The target is a bacterial DUF5615 domain-containing protein.

Target sequence: MKILLDECIDRRLAGEIAGHDVKTVEDMRWKGVRNGRLLSLCEKEFDVFITVDQNLPHQQNLAALNIAVLILAAPTNKLSDLKRLVPMILAELPIAKRGRATTIKYP

Starting minibinder sequence: NPDLSVFDRVKKNPEAKKMLDFLIKNRDKLKTDEAQELAAITLYRRAQGVVPDVTQKKFVDAFKALIAKLNAQ

Co-folded model of the target and the binder:
Amino acid sequence: MKILLDECIDRRLAGEIAGHDVKTVEDMRWKGVRNGRLLSLCEKEFDVFITVDQNLPHQQNLAALNIAVLILAAPTNKLSDLKRLVPMILAELPIAKRGRATTIKYP
Amino acid sequence: NPDLSVFDRVKKNPEAKKMLDFLIKNRDKLKTDEAQELAAITLYRRAQGVVPDVTQKKFVDAFKALIAKLNAQ
């Protein structure tokens, strides 16, 4: 799968999601692009968008977009906390559905 | 001994089957007990409809046993 990591996510998380083509917003030179336009660009080239923005489903009409969204809900956005979610990210990726958001949080 | 036959039932749900197959294929990424537990919990949430009689704890234990068995081959 082709995966885009949101700007606020530590780029080192990309290396933890091994076995996929993972890019960051910075890799694509899309830094500073607002969420609505970012998702429109993302759906053309990527299968999954991973973010920490829990408000995204409330601000954007995801059902109209051809991209699956995974929302990471960790205690902090530090790499150490996000890294603990990687097993759950790996489990959800094969079933991620375009036009939907799935929240991944530590149980 | 954990009951590994639960994963035959898991495969009856198409999405849970996709998760299970992917996790088995990438089991080398599940290096710690915590990683295996979190993956198993995620799978359990999708598989509850086909394993309604199995607790999360029993399911997690079974998944760890499955991974251990496959790693031993």

All structures and binding effects described here are computed predictions, not measurements.

What happens with Phe22→Ala, which removes a ring on the binder's second helix that rests against target His20, Leu90 and Pro94?

Result: Predicted binding is greatly improved, and this candidate becomes the current lead. Ala22 touches only Pro94, while binder Asn26 gains target Leu90 and binder Lys29 forms a salt bridge with target Glu16. The smaller side chain probably lets the helix settle more comfortably.

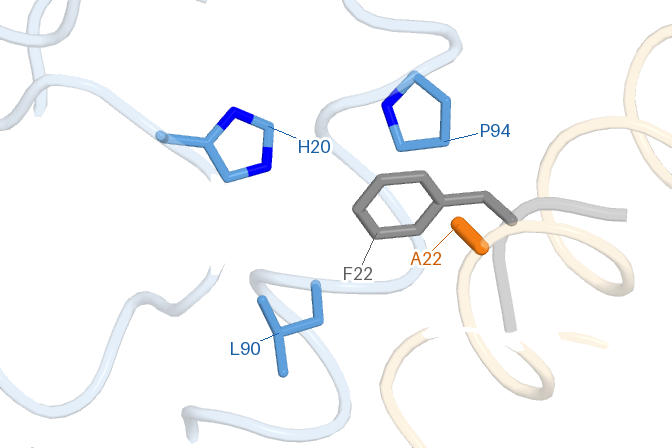
Phe22→Ala beside target His20, Leu90 and Pro94, with the old side chain gray, the new one orange and target residues blue. Only one of the repeated predictions is pictured each time, with dashes for its possible hydrogen bonds; the discussion ignores those that don't recur across predictions.

How do Glu15→Leu, Leu30→Glu and Ile41→Lys fare together? Binder Glu15 touches target Ile95 and pairs with Lys97, while Leu30 and Ile41 meet target Pro87 and Pro107, respectively.

Result: The candidate scores far below the current lead and cannot be placed reliably on the target. Losing a salt bridge and putting charges at nonpolar contacts could both contribute.

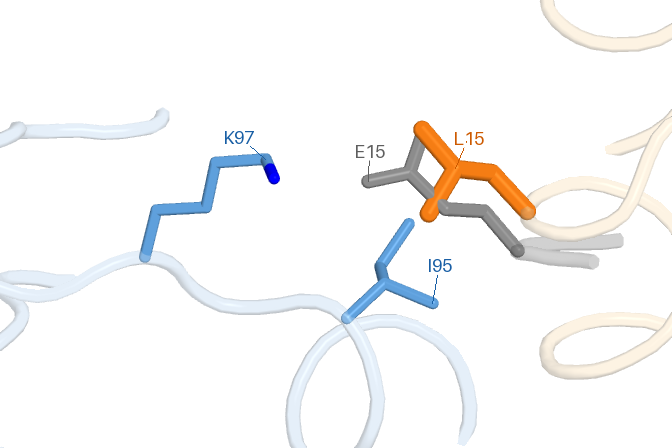
Glu15→Leu near target Ile95 and Lys97.

What about Leu23→Arg, Ala35→Ile and Thr42→Phe? Binder Leu23 contacts target Ala91; on the third helix, Ala35 grazes target Pro87 and Thr42 meets target Ala91 and Glu92.

Result: Predicted affinity is much lower, and no dependable binding arrangement emerges. All three side chains grow, so crowding is possible, but their effects cannot be separated.

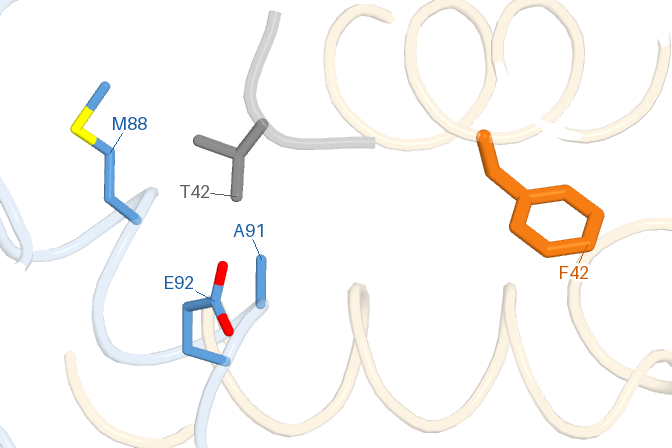
Thr42→Phe laid onto the earlier pose, with target Met88, Ala91 and Glu92.

What does Ala35→Ile do alone, enlarging the binder residue that just reaches target Pro87?

Result: It underperforms badly in silico. Ile35 now sits against Pro87, but binder Ala22, Lys29 and Thr42 lose contacts with target Pro94, Ala18 and Ala91, respectively. Despite some new contacts elsewhere, the extra bulk may disturb the fit in this background.

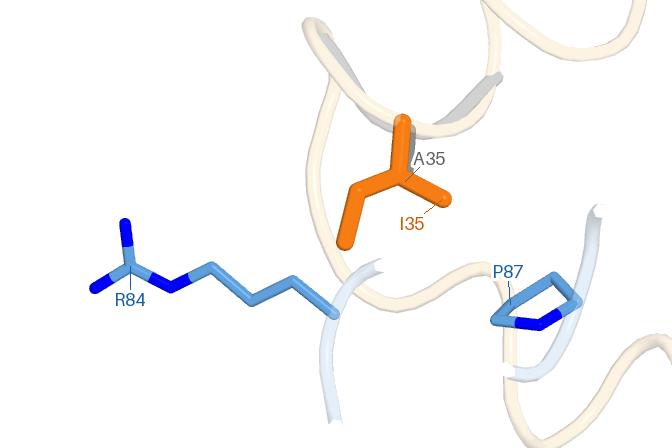
Ala35→Ile with target Arg84 and Pro87, the old binder laid onto the new pose.

Binder Leu38, on the third helix, lies against target Met88 and Pro107. What follows from Leu38→Ala?

Result: Predicted binding is essentially unchanged, and the current lead keeps leucine. Ala38 still reaches both partners and also target Tyr106, suggesting that a long side chain is unnecessary here.

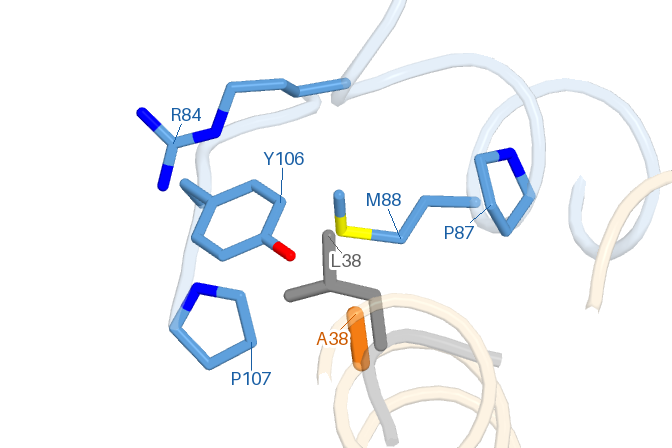
Leu38→Ala among target Met88, Tyr106 and Pro107.

How does the combination Glu15→Arg, Glu34→Leu and Leu38→Phe compare? Binder Glu15 and Glu34 form salt bridges with target Lys97 and Arg84, respectively, and Leu38 touches target Met88 and Pro107.

Result: Predicted binding is sharply reduced. Arg15 hydrogen-bonds to the backbone of target Ile95 but brings positive charge near Lys97, Leu34 has no lasting partner, and Phe38 contacts target Met88, Tyr106 and Pro107. The lost charge pairing is a plausible cause, though no substitution is isolated.

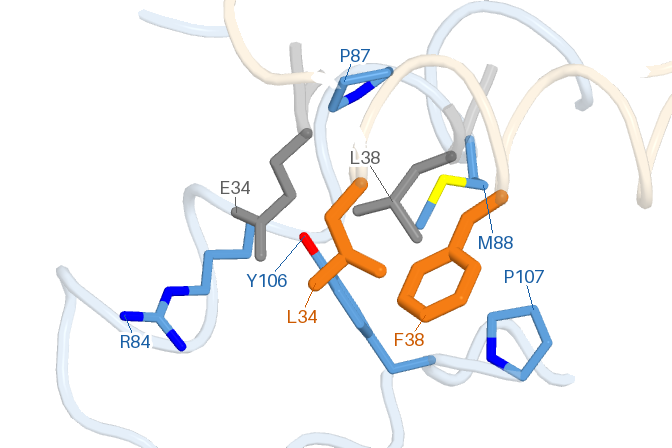
Leu38→Phe and Glu34→Leu with target Arg84, Met88, Tyr106 and Pro107.

What comes of Leu30→His, Glu34→Tyr and Arg46→Glu? Binder Leu30 touches target Pro87, Glu34 pairs with target Arg84, and Arg46 pairs with target Glu92 while leaning on Ile95.

Result: This candidate scores far below the current lead, with its placement uncertain. It removes the charges behind both salt bridges, and Glu46 might repel target Glu92.

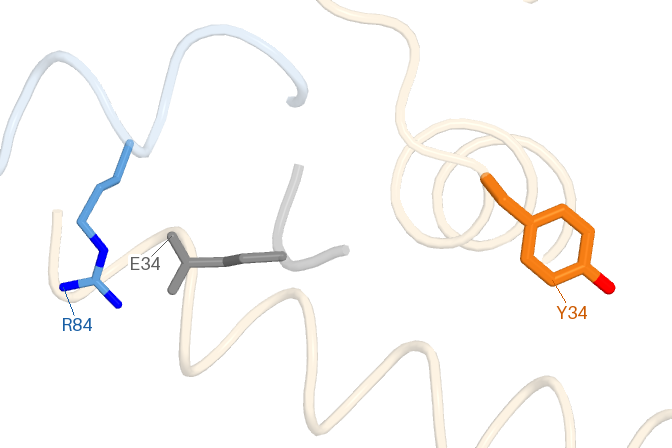
Glu34→Tyr laid onto the earlier pose beside target Arg84.

Binder Leu30 meets target Pro87 from the loop between the second and third helices. What is the effect of Leu30→Ala?

Result: Predicted affinity is much lower. Ala30 still touches Pro87, but binder Ala22, Lys29 and Thr42 lose target Pro94, Ala18 and Ala91. Leucine's bulk may help position the flanking helices.

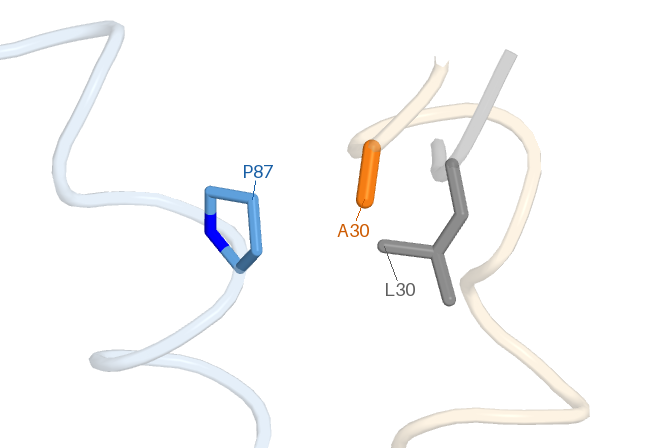
Leu30→Ala next to target Pro87.

And if Leu30→Ala comes with Leu23→Gly and Arg46→Val? In the current lead, Leu30 meets target Pro87, Leu23 target Ala91, and Arg46 target Glu92 and Ile95.

Result: The candidate underperforms heavily in silico and yields no trustworthy complex. Beyond the cost already seen for Ala30, glycine may destabilize the second helix, and valine cannot form a salt bridge.

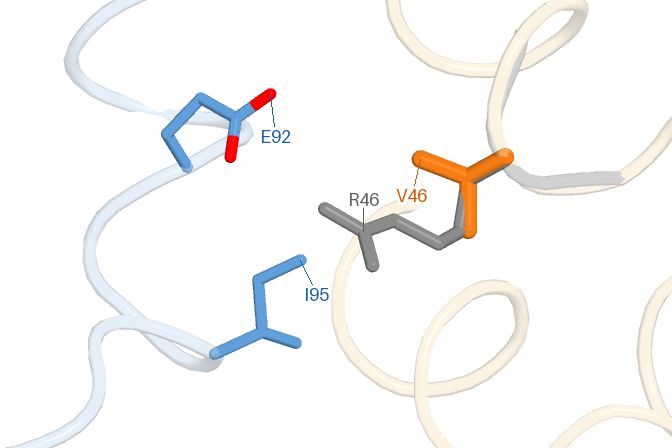
Arg46→Val laid onto the earlier pose, with target Glu92 and Ile95.

What do Glu34→Asp, Ala35→Ile and Thr42→Tyr do together on the third helix? The old residues respectively pair with target Arg84, brush Pro87, and contact Ala91 and Glu92.

Result: The candidate outperforms the current lead in silico and replaces it, carrying all three substitutions forward alongside Ala22. Asp34 keeps the salt bridge to Arg84, which Ile35 now touches too. Tyr42 lies against target Met88, Glu92 and Ile104 and hydrogen-bonds to Glu92. Its broader reach may explain the gain, but this candidate alone cannot assign credit.

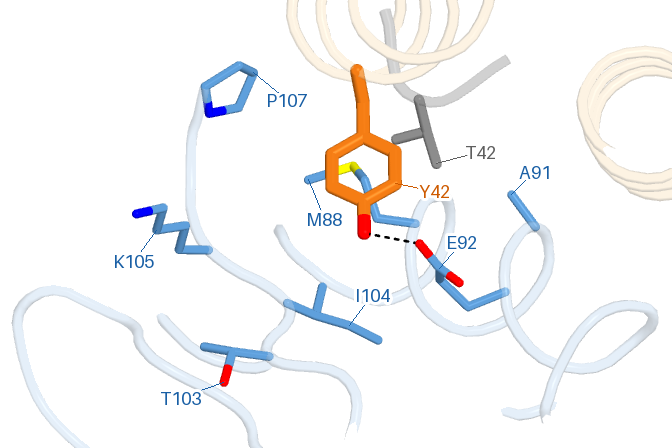
Thr42→Tyr with target Met88, Ala91, Glu92 and Ile104.

Binder Ala22 sits against target Pro94. How does Ala22→Val fare?

Result: Predicted binding is greatly reduced. Val22 contacts target Leu90 and Ala91 instead, and binder Lys29 loses its salt bridge to target Glu16. Binder Tyr42 trades its hydrogen bond to Glu92 for bonds to the backbone of target Thr103 and Lys105. As with phenylalanine, a side chain larger than alanine seems to alter how the helix sits.

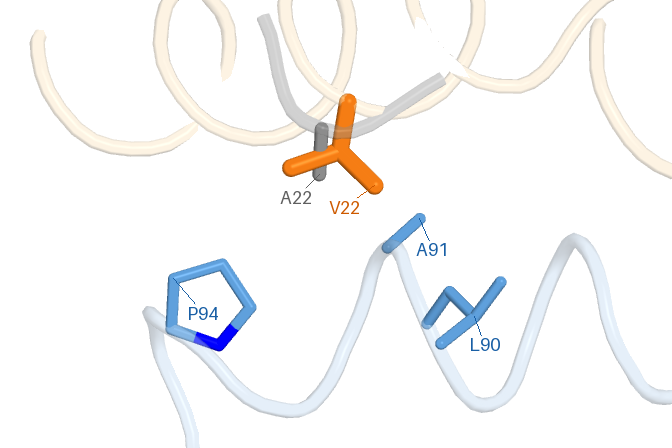
Ala22→Val among target Leu90, Ala91 and Pro94.

What if Tyr42→Thr restores the original residue, removing the side chain that spans target Met88, Glu92 and Ile104?

Result: The candidate scores far below the current lead. Thr42 reaches only Met88, and the salt bridge between binder Lys29 and target Glu16 disappears. This comparison isolates tyrosine as important when Asp34 and Ile35 are present.

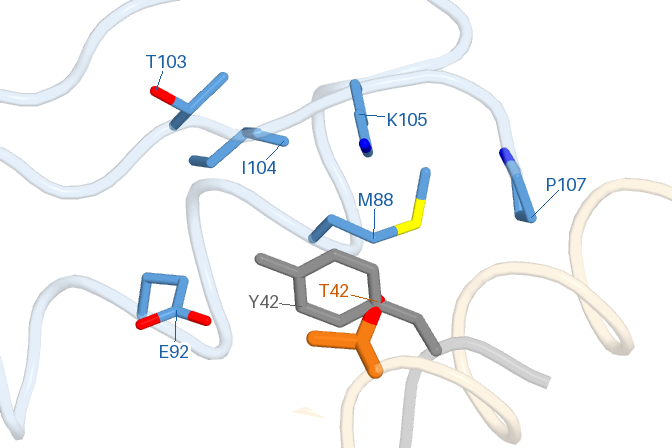
Tyr42→Thr with target Met88, Glu92 and Ile104.

How does Tyr42→Ile compare, offering a branched hydrocarbon where the ring meets target Met88, Glu92 and Ile104?

Result: Predicted affinity is far lower, and the binder finds no convincing position. Hydrophobic character alone appears insufficient, since isoleucine lacks both tyrosine's reach and its hydroxyl.

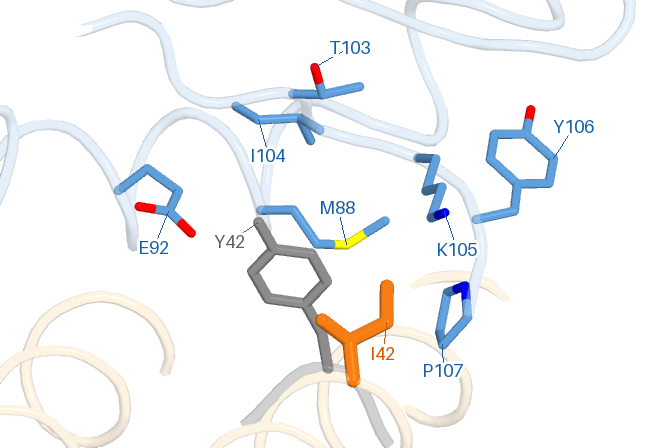
Tyr42→Ile laid onto the earlier pose, near target Met88, Glu92 and Ile104.

What about Tyr42→Gln, which puts a flexible amide in place of the phenol that hydrogen-bonds to target Glu92?

Result: It underperforms by a wide margin in silico. Gln42 keeps that hydrogen bond and touches target Met88, but misses Ile104, and binder Leu23, Lys29 and Ile41 lose interactions. The hydrogen bond apparently does not suffice without the ring.

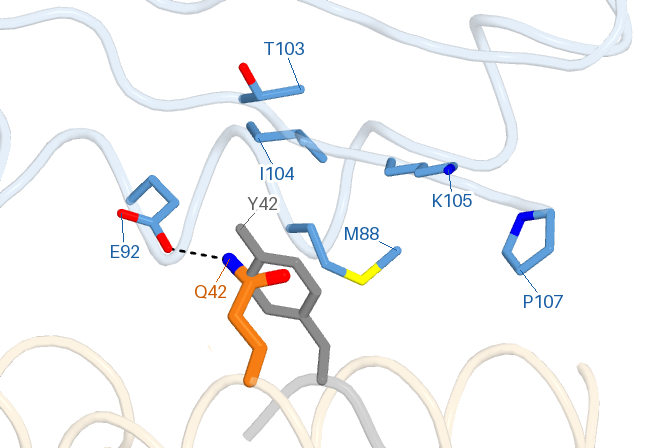
Tyr42→Gln beside target Met88, Glu92 and Ile104.

Tyr42→Phe keeps the ring that contacts target Met88 and Ile104 and removes the hydroxyl that bonds to Glu92. What is the effect?

Result: Predicted binding is strongly reduced. The binder shifts, Phe42 makes no consistent contact, and binder Ile41 leaves target Pro107. Taken together, the substitutions here suggest that ring and hydroxyl are both needed.

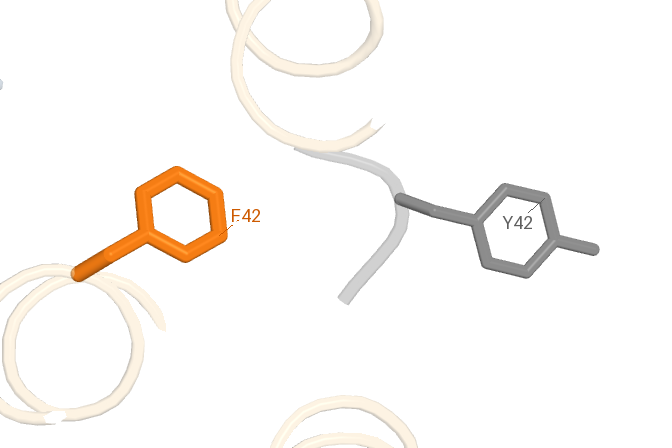
Tyr42→Phe, with the old binder laid onto the new pose.

What happens with Asn26→Tyr, Tyr42→Asn and Arg45→Ile? Binder Asn26 touches target Leu90, Tyr42 spans target Met88, Glu92 and Ile104, and Arg45 rests on target Pro107.

Result: The candidate scores far below the current lead, with no reliable structure from which to read contacts. Losing Tyr42 probably contributes, given its other replacements, while the effects of Tyr26 and Ile45 remain unknown.

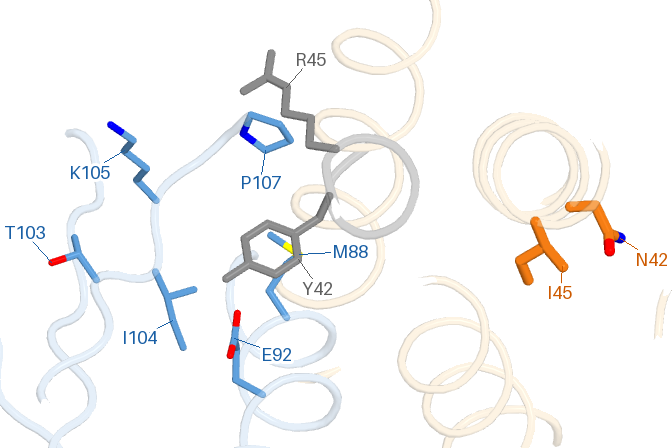
Tyr42→Asn and Arg45→Ile laid onto the earlier pose, with target Met88, Glu92, Ile104 and Pro107.

The best design overall carries Phe22→Ala, Glu34→Asp, Ala35→Ile and Thr42→Tyr. Its predicted binding is far better than the starting design's, and its interface is modelled with confidence.

Final sequence: NPDLSVFDRVKKNPEAKKMLDALIKNRDKLKTDDIQELAAIYLYRRAQGVVPDVTQKKFVDAFKALIAKLNAQ

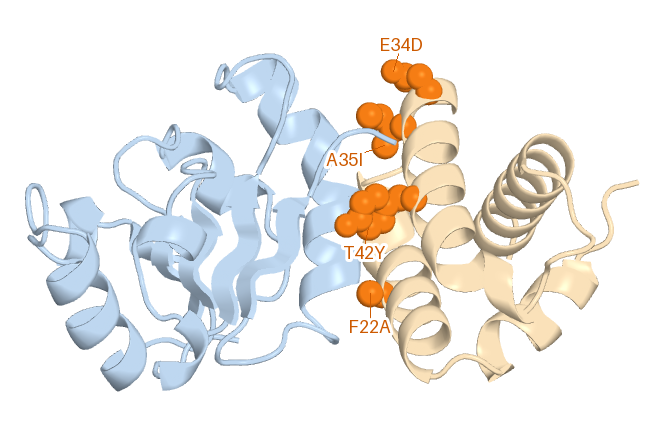
The final complex, with the target pale blue, the binder pale orange and side chains that differ from the start as orange spheres.

For this target, the predictions favor two binder helices covering the largely nonpolar surface from target Pro87 to Ile95. The clearest preferences in the binder are a small alanine at position 22 beside target Pro94, leucine rather than alanine at 30 against target Pro87, and tyrosine at 42, reaching target Met88 and Ile104 while hydrogen-bonding to Glu92. Binder Met19, Leu23 and Ile41 add nonpolar contacts, while position 38 tolerates alanine in the background tested.

The modelled interface also matches charges, with binder Glu15, Lys29, Asp34 and Arg46 facing target Lys97, Glu16, Arg84 and Glu92, respectively, although none of these pairs is tested alone. The predictions argue against enlarging position 22, trimming 30, adding isoleucine at 35 on its own, or giving up either the ring or the hydroxyl at 42. More tentatively, they disfavor breaking the salt bridges or placing charges at the nonpolar contacts of positions 23, 30 and 41.